A nanobody against the restriction enzyme MthTI

The target is the type II restriction enzyme MthTI from Methanothermobacter thermautotrophicus: MSNLLQAIMNIKSIQERNLGSYKGVQDSKNRMNQMGVTLEVFLKDAFCNTFDIENKDLVYSEYFSYLGNQNNPPDMILKGGDAVEVKKITGIKTSIQLNSSYPKSKLFVSDSRITEACKNCEDWEVKDIIYAIGTIPNRVLKLMFFVYGDCYAASPSIYQRIVEEVKGGLHSTGLEFSETNELGRINRVDPLGITDLRVRGMWIIKHPIKVFKNIIPPESIKNNNFNLIALMKAEKYKQFPKKDRKRIEAEDNIEVTDVKIKDPDNPAKLLDSVLVRYDEI

The starting nanobody is: EVQLVESGGGVVQPGGSLRLSCAASGFTFSLNWMSWVRQAPGKGPEWVSRISSKNLLTYYADSVKGRFTISRDNSKNTLYLQMNSLRPEDTALYYCARWWYGDTMDQSSSQGTLVTVSS

Structure prediction before any mutation:
């Protein structure tokens, strides 16, 4: 069974192997760029330790209970483990687009946007969700940030209230609205009746480097060849197998650190959390 | 119970050196970033230096860069501050703290160690 700590160790291992054997431009040293793979494939290989094998699909089927499509969250579910949502972005100044889905603190089997295959892939009601955010300027992975949803997103009721308030405002305009899961839809608005207006929420969220600057000094990531950062609640960290925790804590060039973060539901409260860093200089 | 015990302070002439130590117990030292903080007479606390859990990252206030060196020994649960080229304005009570958020500092039972730089 795979987990985030194993994925981190596998990423470190492949980065160190390729670094030792490569004599070219430093911007092309990371494994993702050298292999010409997408961020999603890179992350599947990280969880499965399949960077170097040909028949990846067989191994993927042993480690994932669900692999998603482009239209529905999540992108993957580890067997008996966490859900993962992959986001690719070009820089830390750019907000992350979530489109019509507000950010999730947890993934619930009742969520309307997940597929029936996802609901039925295991016997589950709620899962932790990892936002795996790759920052890829000029096609080179510079930062891999894993952040659990309950460190980053507020509770669903906060976002749902905003959605209902906006829907209410649109309906007060006196226009004829069709039934929709979106904020609103107005069909046939032109004289020929060939134009529809769709009103959709386009949710965006600040890059976790900006959100967590109080535990990640900007100078600590500047000018590095590659940074890997993972953030989770302390209680989540303790749920990983003891062997995996001891293994990652023993690595000389990985720092595991007790930190505190603001509660996304109440910034007056601080949450006990664990920050994992692998910084390739 | 978290305990931090500082030592190594004293009286030294300008240009001199001192090495401060901080013995830690009651928490997992190797999973915590640590800071040195000083408080001059009649002034508020001033952050001096910070070190990551495994020595990989070190940070210094501009006023001490190039003169002070923070270090740690995780096998001995001990934090150090090597202070060179000391100046009268370095006179302060020095204490160590765990760091886990922004400028927040945890100082649970420490009285610190006094450094006096005078001719």
């Amino acid at each position: 069974m795979s987990n985030l700590l194993q994925a981190i160790m596998n990423i470190k291992s492949i980065q160190e192997r390729n670094l030792g054997s490569y004599k070219g431009v430093q911007d092309s040293k990371n494994r993702m760029n050298q292999m010409g793979v997408t961020l999603e494939v890179f992350l599947k290989d990280a969880f499965c330790n399949t960077f170097d094998i040909e028949n990846k699909d067989l191994v993927y089927s042993e480690y994932f209970s669900y692999l998603g499509n482009q239209n529905n969250p999540p992108d993957m579910i580890l067997k008996g483990g966490d859900a993962v949502e992959v986001k690719k972005i070009t820089g830390i100044k750019t907000s992350i687009q979530l489109n019509s889905s507000y950010p999730k603190s947890k993934l619930f089997v009742s969520d309307s946007r997940i597929t029936e295959a996802c609901k039925n892939c295991e016997d589950w009601e709620v899962k932790d969700i990892i936002y795996a955010i790759g920052t890829i300027p000029n096609r080179v992975l510079k930062l891999m940030f894993f952040v659990y949803g309950d460190c980053y997103a507020a509770s669903p009721s906060i976002y749902q209230r905003i959605v209902e308030e906006v829907k209410g405002g649109l309906h007060s305009t006196g226009l004829e609205f069709s039934e929709t899961n979106e904020l609103g839809r107005i069909n046939r608005v032109d004289p020929l009746g060939i134009t529809d207006l769709r009103v959709r929420g386009m949710w965006i969220i600040k890059h976790p480097i900006k959100v967590f600057k109080n535990i990640i000094p900007p100078e600590s990531i500047k000018n590095n060849n590659f940074n890997l950062i993972a953030l989770m609640k302390a209680e989540k960290y303790k749920q990983f197998p003891k062997k995996d925790r001891k293994r990652i804590e023993a690595e000389d060039n990985i720092e595991v650190t007790d930190v505190k973060i603001k509660d996304p539901d109440n910034p007056a409260k601080l949450l006990d959390s664990v920050l994992v860093r692998y910084d390739e200089i | 119970e978290v305990q931090l015990v500082e030592s190594g302070g004293g009286v030294v002439q300008p240009g001199g050196s001192l090495r401060l130590s901080c013995a830690a117990s009651g928490f997992t030292f190797s999973l915590n970033w640590m800071s040195w903080v000083r408080q001059a007479p009649g002034k508020g606390p001033e952050w001096v230096s910070r070190i990551s859990s495994k020595n990989l990252l070190t940070y210094y206030a501009d006023s001490v860069k190039g003169r002070f060196t923070i270090s740690r020994d995780n096998s001995k649960n001990t934090l150090y501050l090597q202070m060179n080229s000391l100046r009268p304005e370095d006179t302060a009570l020095y204490y160590c703290a765990r760091w886990w958020y922004g400028d927040t500092m945890d100082q649970s039972s420490s009285q610190g160690t006094l450094v006096t730089v005078s001719s």

All structures here are predicted, and every effect on binding is a computed judgment of the modelled interface, with nothing measured. Numbering runs sequentially along each chain rather than by an antibody scheme, so residues above 200 always belong to the target.

The site centres on the target strand from E255 to K262. The nanobody's L31 and W100 form backbone hydrogen bonds with D258 and K260, W33 lies against T257, and the CDR2 loop gathers around E255. Alongside, CDR3 meets the target loop at N214 and I215, while binder positions 57 and 59 face P217 and the helical residues E219 and S220. Each variant is made from the best design so far, the baseline, and compared with it.

Variant 1. W33F replaces a tryptophan that rests against P217 and T257 and hydrogen-bonds to the latter. The variant ranks far worse, and W33 stays. The nanobody can no longer be placed reliably, so there are no new contacts to read. Perhaps a wholly nonpolar ring is a poor partner for the surface around the T257 hydroxyl.

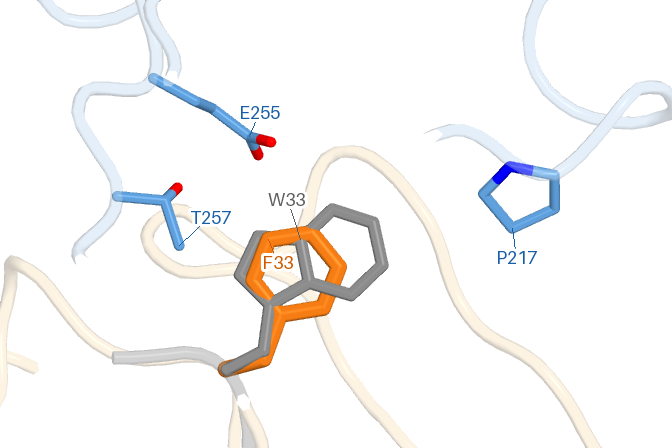
W33F beside target P217, E255 and T257, with the old side chain in gray, the new one in orange and target residues in blue. In every panel, a dashed line is a polar contact in that particular model; the discussion ignores those that don't recur across predictions.

Variant 2. W33Y exchanges the same tryptophan, with its contacts to P217 and T257, for tyrosine. The calculation strongly favors it, and it becomes the baseline. Y33 keeps only the packing against T257, so the contacts do not explain the gain. Given the phenylalanine result, the position may prefer a ring smaller than indole that still carries a polar group.

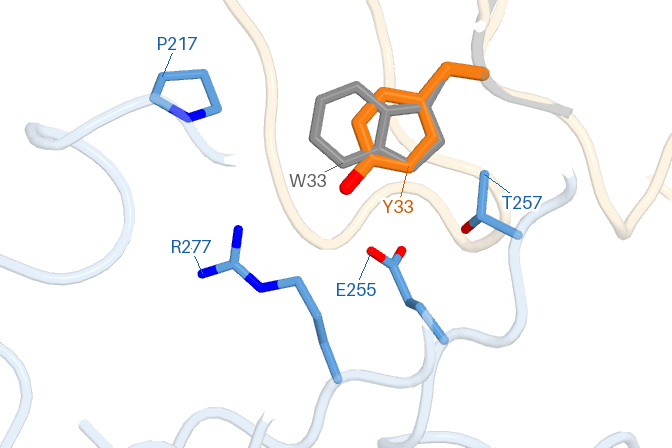
W33Y with target P217, E255, T257 and R277.

Variant 3. S52A removes the CDR2 hydroxyl that hydrogen-bonds to E255. This is predicted to be very damaging, and serine is kept. The model finds no dependable placement for the complex. Alanine differs by just one oxygen, which suggests that the bond to the glutamate helps hold CDR2 against the strand.

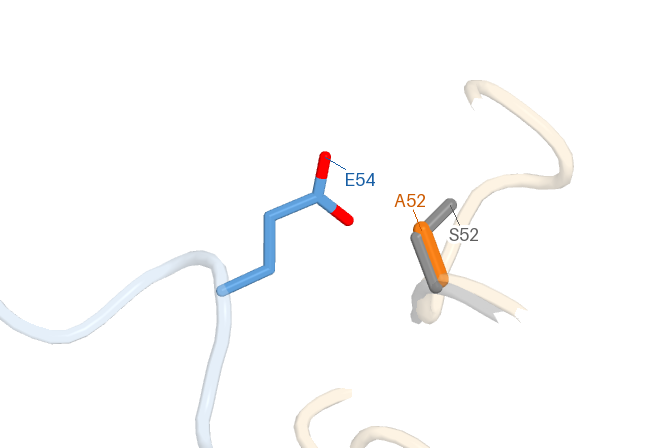
S52A, with the previous binder superimposed on the new pose and target E54 drawn.

Variant 4. L31N puts an amide in place of a CDR1 leucine that touches E249 and V256 and pairs its backbone with D258. It ranks about the same, leaving the baseline unchanged. N31 gives up the packing but keeps the backbone bond, while in CDR2 a backbone bond to E255 shifts from L56 to S53. The main chain probably matters more than the side chain at 31.

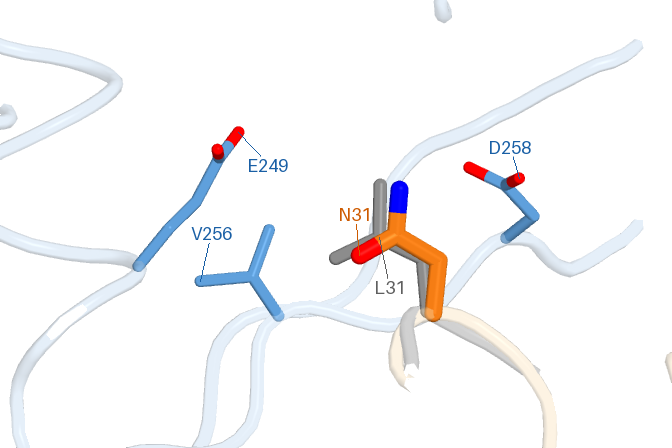
L31N with target E249, V256 and D258.

Variant 5. L57F enlarges a leucine that contacts S220. The edit is predicted to be slightly helpful and is carried forward. The ring still meets S220 and now reaches the strand residues R277 and D279, and covering that extra surface plausibly accounts for the small gain.

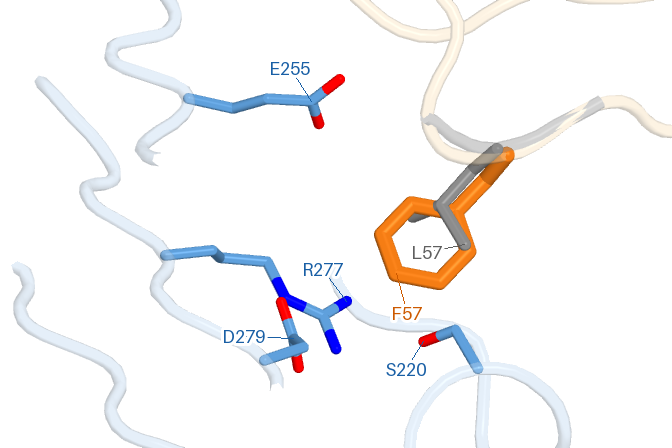
L57F with target S220, E255, R277 and D279.

Variant 6. S30L and Y59G change a serine that only grazes V256 and a tyrosine that lies over P217 and E219. The pair is disfavored by the calculation and dropped. L30 remains peripheral, and G59 hardly reaches E219. Binder Y33 and R50 pick up P217, and Y33 bonds to E255, but the S53 bond to T257 disappears, as does packing by L31 on E249 and Y101 on K260. Losing the ring at 59 is the likelier cause, though neither edit is tested alone.

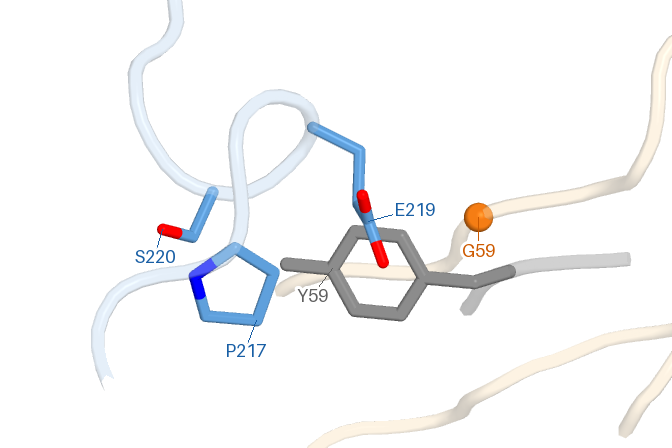
Y59G with target P217, E219 and S220.

Variant 7. Y59F and W100F alter the tyrosine over P217 and E219 and the CDR3 tryptophan against V259 and K260. Together they rank better, and both enter the baseline. F59 adds S220 to its contacts, F100 adds D258 while keeping the backbone bond to K260, and binder N55 gains a backbone bond to E255. The smaller rings may settle more closely, but the credit cannot be divided between them.

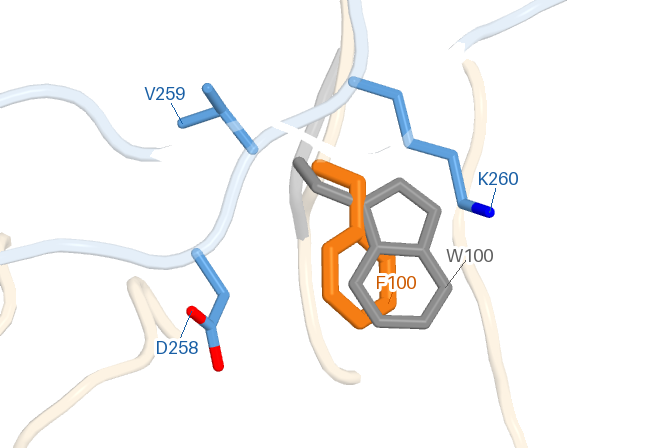
W100F with target D258, V259 and K260.

Variant 8. G102Q adds a side chain to the CDR3 glycine whose backbone pairs with N214. The result ranks worse, so glycine remains. Q102 retains that bond and adds packing and another hydrogen bond to N214, and binder K54 now touches D252. However, Y101 leaves L270, F59 leaves S220, and N55 loses its bond to E255. A side chain here may shift the loop at the expense of other contacts.

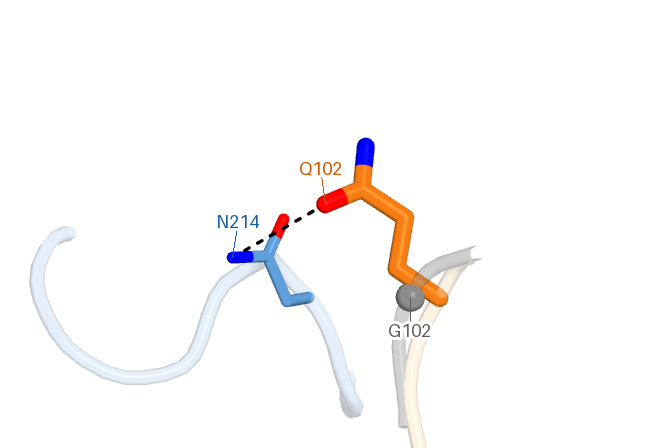
G102Q with target N214.

Variant 9. L31F and F57K replace the leucine on E249 and V256 and the ring that, in this baseline, touches S220, E255, R277 and D279. The combination is predicted to be tolerated, without gain, and is not adopted. F31 extends its packing to Y237 and D258. K57 keeps S220 and forms a salt bridge with D279, but sits near the positive R277, and binder N55 and L56 lose backbone bonds to E255. Attraction and repulsion may cancel, or one edit may offset the other.

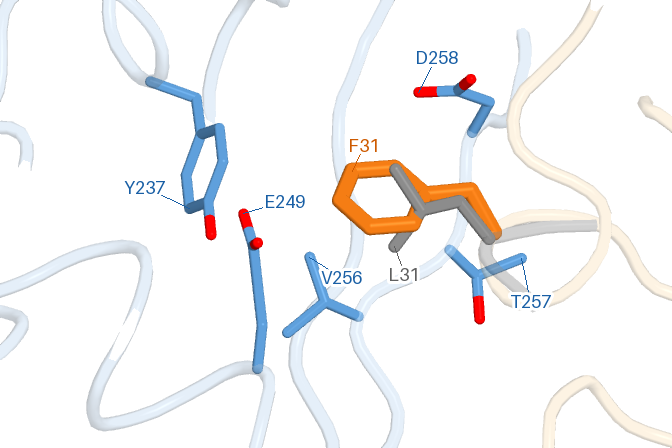
L31F with target Y237, E249, V256, T257 and D258.

Variant 10. L31K brings a positive charge to the position contacting E249 and V256. The ranking is essentially unchanged, and leucine stays. K31 forms a salt bridge with the helical E249 and keeps the backbone bond to D258, while the V256 contact and the N55 bond to E255 are lost. The ion pair may do little more than repay the cost of displacing water from its charges.

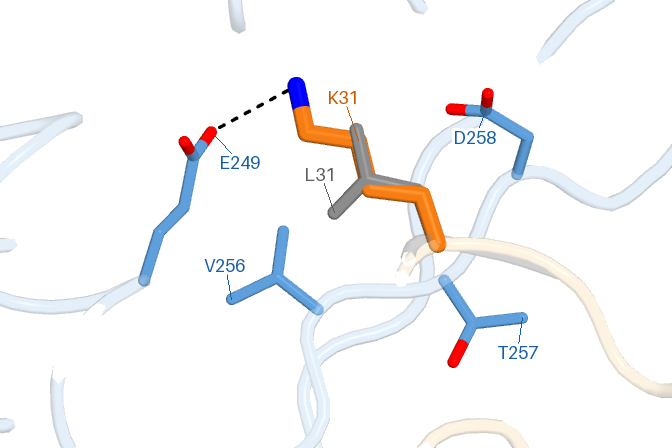
L31K with target E249, V256, T257 and D258.

Variant 11. L31M and L56I change the leucine on E249 and V256 and a CDR2 leucine on N253 and E255. The calculation favors the pair, which becomes the baseline. M31 keeps V256, I56 keeps E255, and both retain their backbone bonds, but they let go of E249 and N253, respectively. Binder K54 gains D252, and N55 loses its bond to E255. These contacts offer no clear explanation, and either edit could be responsible.

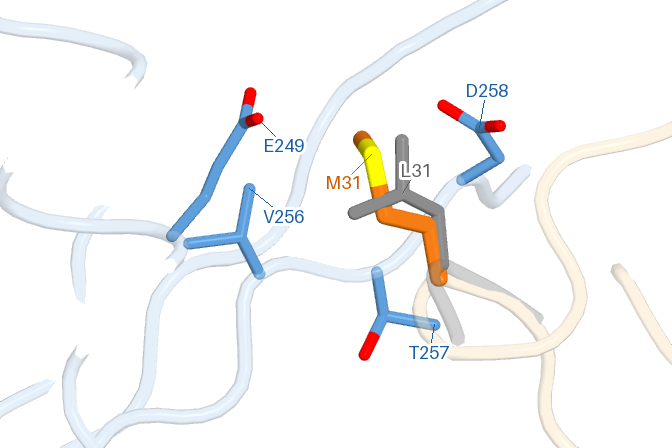
L31M with target E249, V256, T257 and D258.

Variant 12. F57T and F100I put beta-branched residues in place of two rings, one on S220, R277 and D279, the other on D258, V259 and K260. This is predicted to be very harmful, and both rings are retained. T57 reaches only S220, and I100 only K260, where its backbone bond survives. Among other shifts, I56 loses its backbone bond to E255. Reduced coverage of both patches is a likely cause, although their shares are unknown.

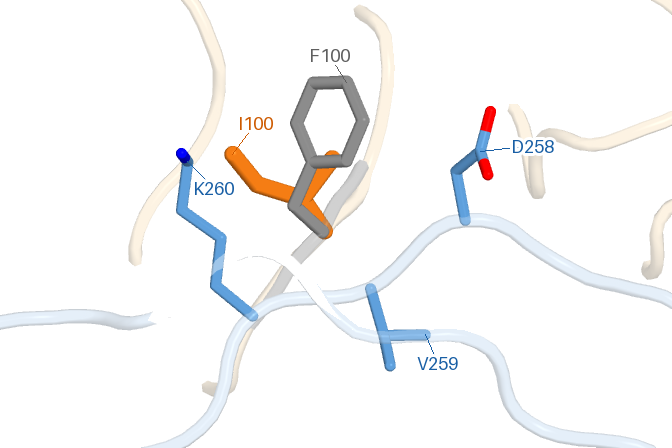
F100I with target D258, V259 and K260.

Variant 13. Y33Q and G102N substitute amides for the tyrosine against T257 and the glycine paired with N214. The variant ranks worse and is set aside. Q33 scarcely meets T257, while N102 keeps the backbone bond and packs against N214. Packing is also lost between S53 and E255, F59 and S220, and Y101 and K260. Polarity without a ring may be insufficient at 33, and the result at 102 is consistent with G102Q, but the effects are not separated.

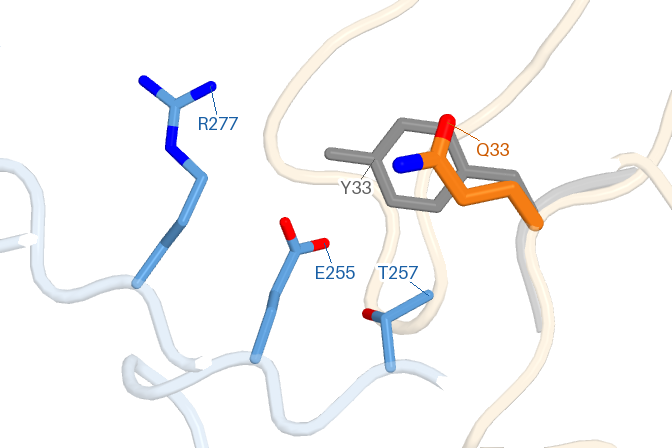
Y33Q with target E255, T257 and R277.

Variant 14. F57W enlarges the ring that covers S220, R277 and D279. It is predicted to be harmless but no improvement, so phenylalanine stays. W57 trades R277 for N224 and I281. Elsewhere M31 gains packing on D258, I56 loses its backbone bond to E255, and F59 leaves S220. The larger ring appears to redistribute contacts without improving the overall fit.

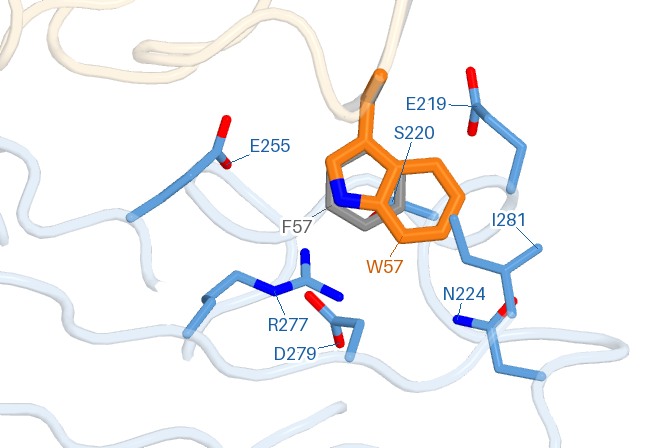
F57W with target E219, S220, N224, E255, R277, D279 and I281.

The best design overall is variant 11, carrying L31M, W33Y, L56I, L57F, Y59F and W100F. It ranks far better than the start, and its interface is predicted with confidence.

Its sequence is: EVQLVESGGGVVQPGGSLRLSCAASGFTFSMNYMSWVRQAPGKGPEWVSRISSKNIFTFYADSVKGRFTISRDNSKNTLYLQMNSLRPEDTALYYCARWFYGDTMDQSSSQGTLVTVSS

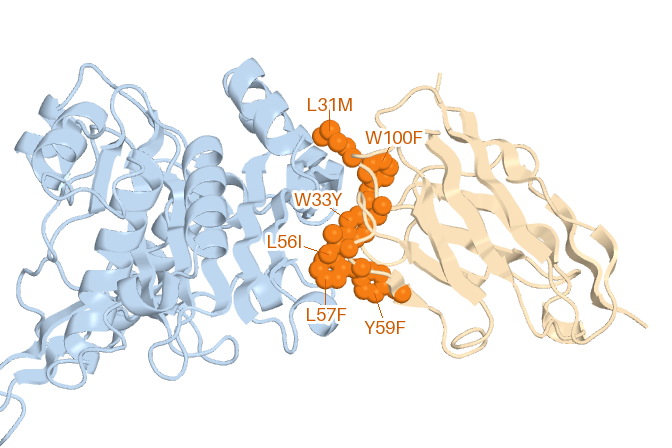
The whole final complex, with the target in pale blue, the binder in pale orange and side chains that differ from the start as orange spheres.

For this target, the predictions favor a binder that hydrogen-bonds along the E255 to K262 strand and sets aromatic rings around it. The clearest preferences are tyrosine at 33, against T257, and the serine hydroxyl at 52, bonded to E255, with S53 and K54 supplying nearby hydrogen bonds. Phenylalanine is slightly preferred to leucine at 57, where tryptophan adds nothing, and phenylalanines at 59 and 100 are favored as a pair. Binder W99 and Y101 cover the N214 loop, with glycine preferred at 102.

Position 31 keeps its backbone bond with every side chain tried, and methionine there is favored together with isoleucine at 56. The predictions argue against phenylalanine at 33, alanine at 52 and an amide side chain at 102. Less certainly, since the evidence comes from paired edits, they also discourage replacing the rings at 57, 59 and 100 with small residues. Neither variant that adds a salt bridge brings a predicted gain in binding.